# Swapping side chains on a minibinder for PqqD

The starting design is a 75-residue minibinder with a short strand followed by three helices. It sits against coenzyme PQQ synthesis protein D (PqqD) from Terriglobus.

Starting design: SFFISKKIPPKNKAARERLRKAYKKYLKTGNEKEAEKVLKKFYKLVRELGKEKGYSKDIELSEKEMEEILKKALQ

Target: MLKNMAIEIRGDSVIRRAEGWLSAWVGEELVMMSADTGTCISLSPTGGRTWELLETPRQLDSLVDELVHEYGATDDEVRTDVLTFLERLQKEGGITVGESTAA

This is the structural model for those sequences.
Amino acid sequence: MLKNMAIEIRGDSVIRRAEGWLSAWVGEELVMMSADTGTCISLSPTGGRTWELLETPRQLDSLVDELVHEYGATDDEVRTDVLTFLERLQKEGGITVGESTAA
Amino acid sequence: SFFISKKIPPKNKAARERLRKAYKKYLKTGNEKEAEKVLKKFYKLVRELGKEKGYSKDIELSEKEMEEILKKALQ
Repeated sequence: MLKNMAIEIRGDSVIRRAEGWLSAWVGEELVMMSADTGTCISLSPTGGRTWELLETPRQLDSLVDELVHEYGATDDEVRTDVLTFLERLQKEGGITVGESTAA
Repeated sequence: SFFISKKIPPKNKAARERLRKAYKKYLKTGNEKEAEKVLKKFYKLVRELGKEKGYSKDIELSEKEMEEILKKALQ
């Protein structure tokens, strides 16, 4: 249900993997599977790399910066696409979004 | 768009249910043997998916790789 309060994802928002998701590369796609629900999602190479970077929690700005360096796209292009992608993962329960409490 | 995600329709519902049950048992017990069962069931599903996509030989995981996946999944 939409009773899950989606937190707006800001540059300083902390993104982390939700519990219970397992992943493995299948060729050039990363497959993630919820052991809890059985939901299975395949990610493009860039999506899969994004998931790898989330092995540890990261601020959105940090995630975007890494992807910009790695792929050579503009910050705006990466940021827009990553936000759409993270919103999809959040909707499926693959990540959680928190606010930074550090100054 | 560079970042694409697609839901994969479940083909092996029974195997996915066995994974779910193994995971719930692992959550209750916390022991390494139950975690290994979760990973083996996951690996089986991934291997089957790879065969469907033509990547079956590229998906074999060593015991070392399975152990590493376990550590990451259980953080």

The binder's opening stretch pairs backbone to backbone with the target at C40, S42 and S44, while binder F3 nestles among target T46, L67, D81, V82 and F85. The binder's first two helices cover the target's strands, with binder F42 resting against target L22, S23, A24 and M33.

All structures and outcomes here are computed predictions, with no experiment behind them. Each design is built from and compared with the best so far, called the reference.

## K7L

Q: What happens when K7, on the binder's strand, becomes leucine?

A: K7L ranks higher and becomes the reference. The lysine forms a salt bridge with target E92, whereas leucine only grazes target T39, C40, I41, R88 and E92. Nearby, the backbones of binder F2 and S5 gain hydrogen bonds to target D81 and R88, respectively. The salt bridge appears dispensable, and the strand may settle better without it.

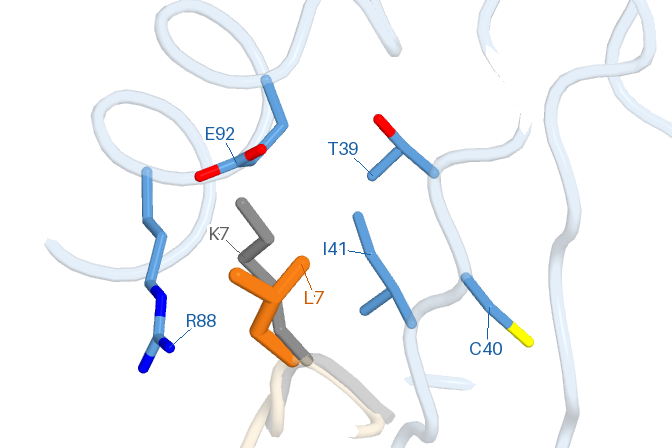
K7L beside target T39, C40, I41, R88 and E92, with the old side chain in gray, the new one in orange and target residues in blue. Here and below, any dashes link polar atoms that lie close in one sampled model; some don't hold up in repeat predictions, and the text doesn't count them.

## Y23F, M66Q and I69Q

Q: What if the first helix loses a hydroxyl and the third gains two glutamines?

A: Y23F, M66Q and I69Q together are predicted to weaken binding. Binder residue 23 keeps its contacts with target G20 and A35, and residue 66 has no lasting partner in either form. Binder Q69 trades nonpolar contact with target L22 for hydrogen bonds to target S23. The binder also shifts on the target, making blame hard to assign.

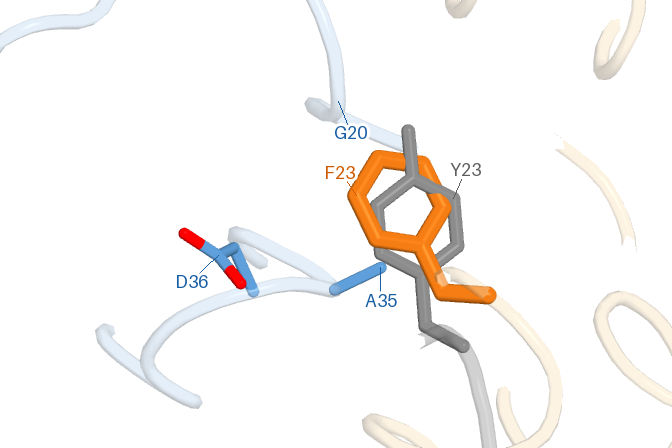
Y23F with target G20, A35 and D36.

## R16L

Q: How does leucine compare with arginine at position 16 in the binder's first helix?

A: R16L leaves the ranking about level and is not kept. A hydrogen bond to the backbone of target G38 gives way to nonpolar contact with target C40, which suggests that either interaction serves here.

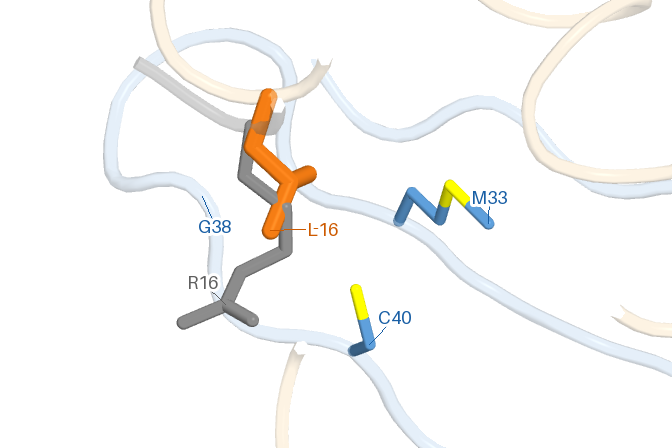
R16L near target M33, G38 and C40.

## K41L and E60K

Q: What comes of swapping two charged binder residues, in the second helix and the loop after it?

A: With K41L and E60K, the design ranks far higher, and both swaps carry forward. Neither position holds a steady contact with the target, before or after. Elsewhere, binder L19 regains target A35 and binder A73 meets target W21, but these changes hardly explain so large a gain. An effect on the binder's own fold or charge balance is possible.

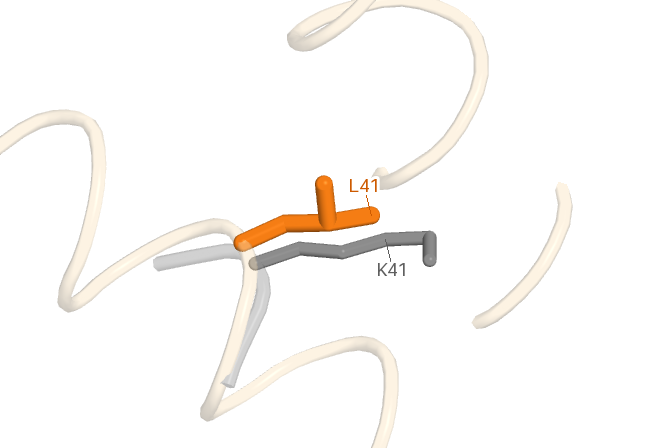
K41L, with no target residue close enough to be drawn.

## S5M, R16L and Y23F

Q: What does a longer side chain on the strand do alongside two swaps in the first helix?

A: The design with S5M, R16L and Y23F is predicted to bind better, so all three join the reference. Binder S5 touches target F85 and hydrogen-bonds to R88. Methionine gives up that bonding but reaches into a largely hydrophobic pocket formed by target I41, L43, F85, R88 and L89.

Binder L16 lies against target G38 and C40 without arginine's hydrogen bond, and binder F23 keeps target G20 and A35 but loses D36. Filling the pocket is a plausible source of the gain, though S5M is never tried alone.

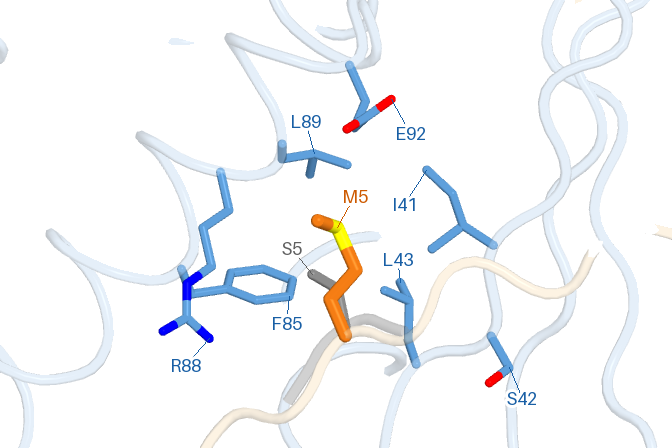
S5M among target I41, L43, F85, R88 and L89.

## F3H and P10A

Q: How do histidine and alanine fare in the loops flanking the binder's strand?

A: F3H with P10A ranks far lower. Histidine makes hydrogen bonds to target T46, T50 and D81 but loses phenylalanine's contact with target L67, while alanine loses proline's contact with target C40. The new bonds may not repay the cost of burying a polar ring, although losing the rigid proline could matter too.

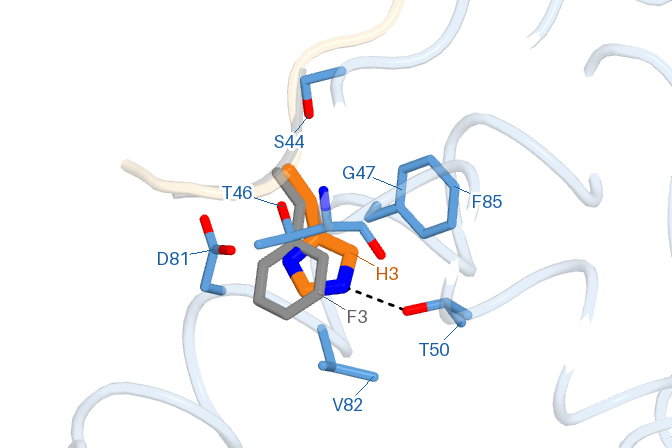
F3H among target T46, G47, T50, D81, V82 and F85.

## I4T and L7V

Q: What if binder positions 4 and 7 both take smaller side chains?

A: Predicted binding is about unchanged by I4T and L7V, and the reference stays. Threonine preserves the backbone hydrogen bonds with target S44, and valine touches target E92 as leucine does. Position 4 seems to work mainly through its backbone, which would explain its tolerance.

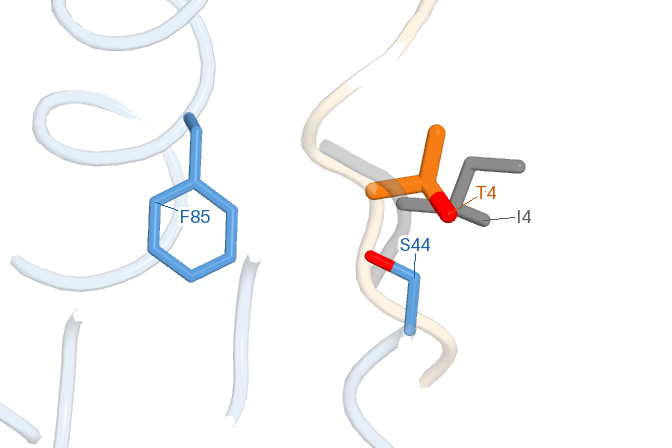
I4T beside target S44 and F85.

## G50P and I59S

Q: What follows from a proline in the binder's second helix and a serine in the next loop?

A: G50P and I59S are predicted to weaken binding sharply. In the reference, binder I59 leans on target V26 and binder G50 just brushes it. Neither replacement keeps a steady contact. Lost hydrophobic cover could be responsible, as could proline's tendency to disrupt a helix.

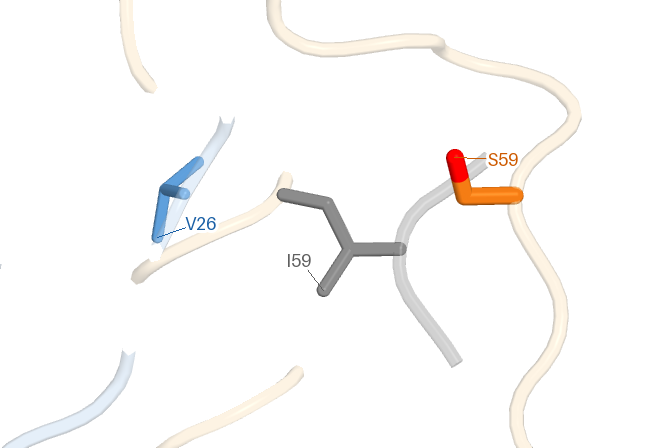
I59S with target V26.

## I8M, A73H and Q75R

Q: What happens with one swap just past the strand and two near the binder's C terminus?

A: I8M, A73H and Q75R put the design far lower in the ranking. Methionine keeps the backbone pairing with target C40 but loses target V31 and I41, perhaps because branched isoleucine fits there better. Binder residue 73 moves its hydrogen bonding from target G20 to W21, and residue 75 loses its bond to the backbone of target E55. Any of these could contribute.

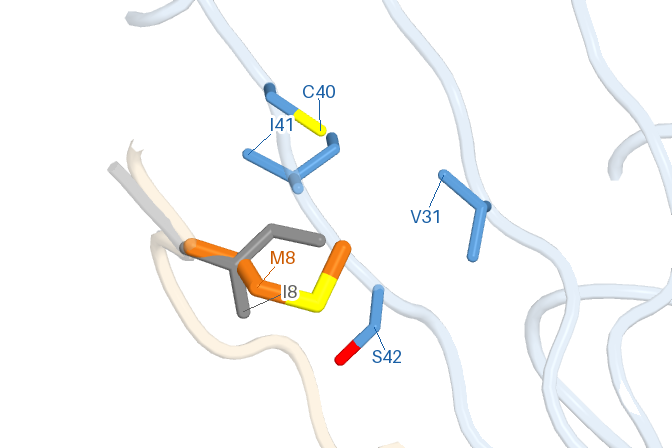
I8M beside target V31, C40, I41 and S42.

## M5Q, R20L and F42Y

Q: What if binder positions 5 and 42 become more polar while position 20 turns hydrophobic?

A: Much worse binding is predicted for M5Q, R20L and F42Y. Glutamine only skims target I41 and S42, giving up methionine's hold on the pocket. Leucine meets target A35 in place of arginine's contacts with target D36, T37 and G38. Tyrosine keeps phenylalanine's neighbors and adds a hydrogen bond to the backbone of target S23. The vacated pocket is a likely cause, though not an isolated one.

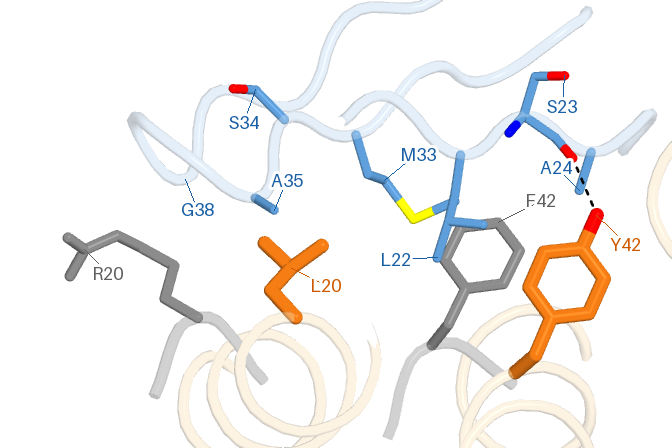
F42Y and R20L with target L22, S23, A24, M33, A35 and G38.

## F42H

Q: How does histidine compare with phenylalanine in the binder's second helix?

A: F42H alone ranks far lower. Phenylalanine spans target L22, S23, A24 and M33, while histidine retains only L22. Binder L49 also loses touch with target V31. This single swap suggests that the mostly nonpolar patch is poorly served by a smaller, more polar ring.

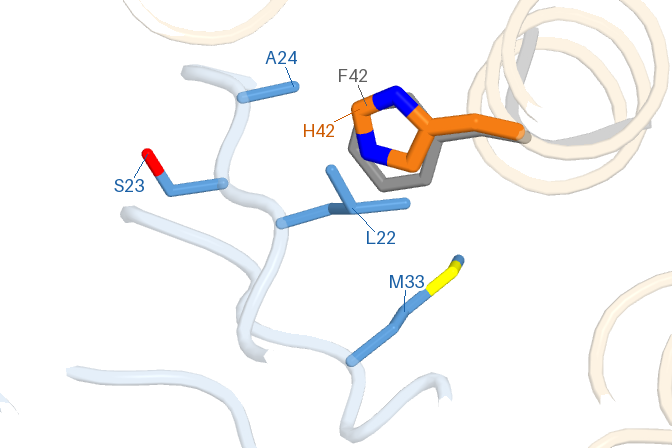
F42H facing target L22, S23, A24 and M33.

## M5H and F23Y

Q: What about a ring at binder position 5, with tyrosine back at 23?

A: The M5H and F23Y design is predicted to bind much worse. Histidine reaches much of the pocket and hydrogen-bonds to target R88, but touches target E92 instead of L89. Tyrosine regains target D36. Since earlier references carry that tyrosine, suspicion falls more on histidine's polarity, though the two effects are not separated.

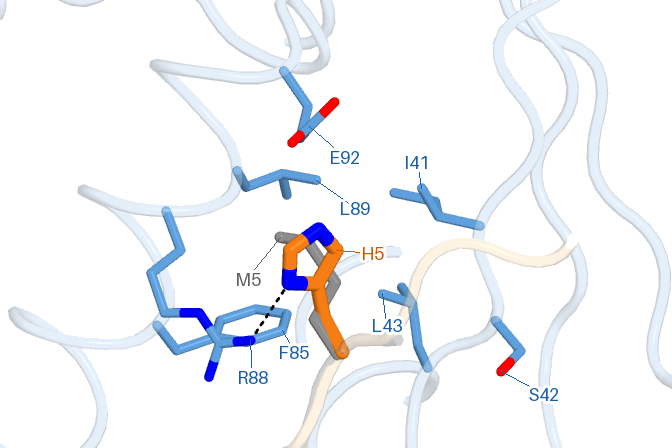
M5H among target I41, L43, F85, R88, L89 and E92.

## F2L and F23L

Q: What happens when two binder phenylalanines become leucines?

A: F2L plus F23L ranks far below the reference. Binder L2 still lies against target T46 and adds a backbone hydrogen bond to target S44. Binder L23 keeps target A35 but exchanges G20 for L22, and other contacts along the first helix rearrange. A broad ring may matter at either site, but the contacts don't clearly explain the drop.

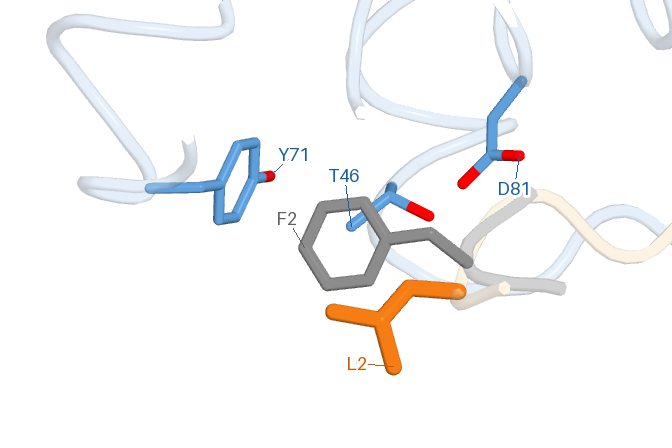
F2L near target T46, Y71 and D81.

## Y55K

Q: What does lysine do in place of the tyrosine in the loop after the binder's second helix?

A: Y55K makes little difference to predicted binding and is not adopted. Tyrosine rests against target G27, while lysine makes only glancing contact with target V26. The ring apparently contributes little here.

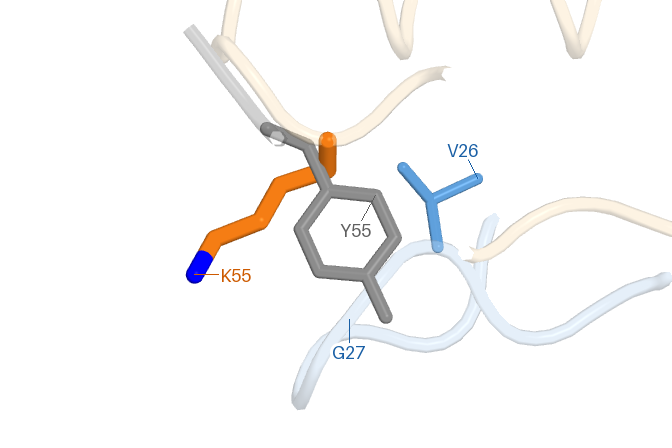
Y55K beside target V26 and G27.

## L16V and R20Q

Q: How does the binder's first helix respond to two shorter side chains?

A: L16V with R20Q ranks about even with the reference, which stands. Valine keeps target G38 but no longer reaches C40. Glutamine preserves arginine's hydrogen bond to the backbone of target D36 and also bonds to that of T37, so a neutral donor seems enough at binder position 20.

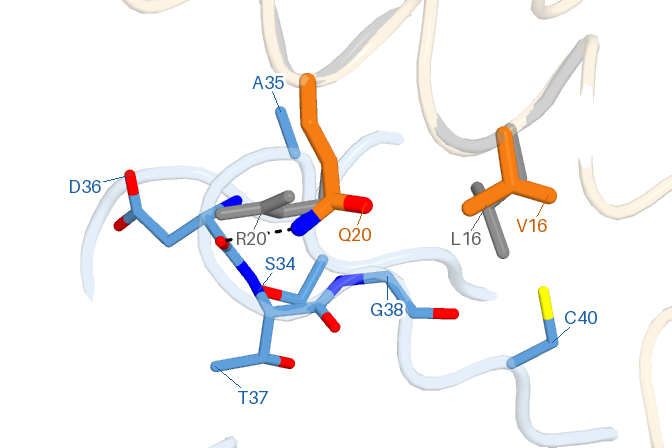
R20Q and L16V along target A35, D36, T37, G38 and C40.

## F3M and V46M

Q: What if methionine goes into both binder positions 3 and 46?

A: F3M and V46M are predicted to bind about as well as the reference, and neither is kept. Binder M3 retains target T46, L67, V82 and F85, losing D81. Binder M46 settles against target V26 and V31, where valine makes only faint contact with the target. A flexible hydrophobic chain may substitute for the ring at position 3, unless one swap is offsetting the other.

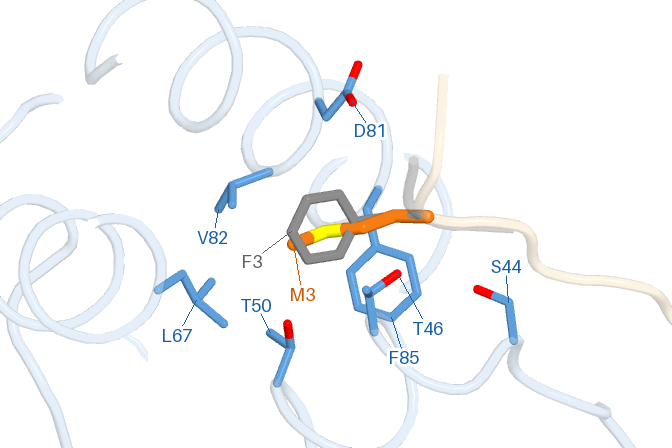
F3M among target T46, L67, D81, V82 and F85.

## I8A and F42Y

Q: What comes of trimming binder residue 8 while adding a hydroxyl at 42?

A: I8A with F42Y is predicted to weaken binding greatly. Alanine keeps the backbone bond to target C40 and contact with I41, but loses isoleucine's close fit against target V31, C40 and S42. Tyrosine adds hydrogen bonds to the backbone of target S23, A24 and V31. The lost packing probably hurts, and the hydroxyl may carry its own cost.

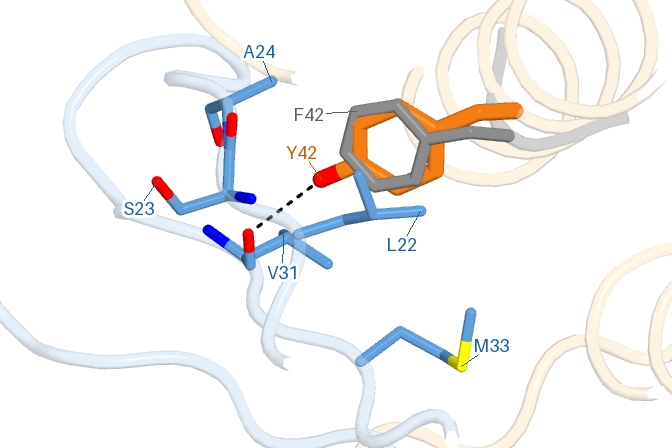
F42Y facing target L22, S23, A24, V31 and M33.

## F2Y, L19M and F42Y

Q: How do two tyrosines fare together with a methionine in the binder's first helix?

A: The design with F2Y, L19M and F42Y ranks lower. All three residues keep their predecessors' neighbors. Binder Y2 adds a hydrogen bond from its backbone to target S44, and binder Y42 bonds to the backbone of target A24 and V31. The contacts show no obvious loss, though burying a hydroxyl may cost more than its bonds return.

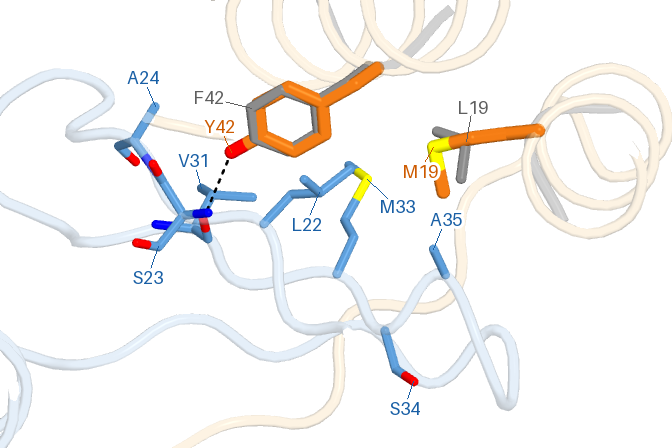
F42Y and L19M with target L22, A24, V31, M33 and A35.

## The resulting design

The best design overall carries S5M, K7L, R16L, Y23F, K41L and E60K. It ranks far higher than the start, and its interface is predicted with confidence.

Its sequence: SFFIMKLIPPKNKAALERLRKAFKKYLKTGNEKEAEKVLKLFYKLVRELGKEKGYSKDIKLSEKEMEEILKKALQ

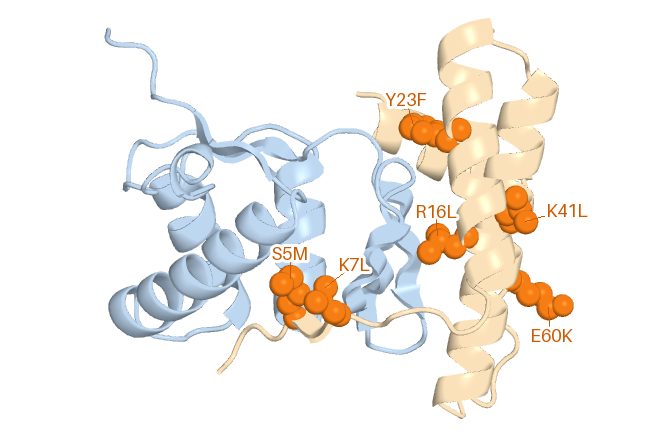
The whole complex, with the target in pale blue, the binder in pale orange and side chains that differ from the start as orange spheres.

## What PqqD wants from a binder

The predictions favor a strand that pairs with the backbone of target C40, S42 and S44, with hydrophobic side chains anchoring it. On the binder, that means phenylalanine or perhaps methionine at 3, methionine at 5 for the pocket around target F85 and L89, and isoleucine at 8. These preferences are inferred from combined swaps. The most direct evidence for an anchor is at binder position 42, where phenylalanine far outranks histidine over target L22, A24 and M33.

Binder positions 4, 16, 20 and 55 appear more forgiving, and position 7 does better with leucine than with a salt-bridging lysine. Binder L41 and K60 are worth keeping as a pair, despite having no steady target contact. More tentatively, the predictions favor keeping phenylalanine at binder positions 2 and 23, and binder I59 against target V26.

They argue against polar replacements at binder positions 3, 5 and 42, and possibly against proline in the second helix. Every design that introduces histidine, glutamine or tyrosine at those anchors ranks lower, even when it gains hydrogen bonds.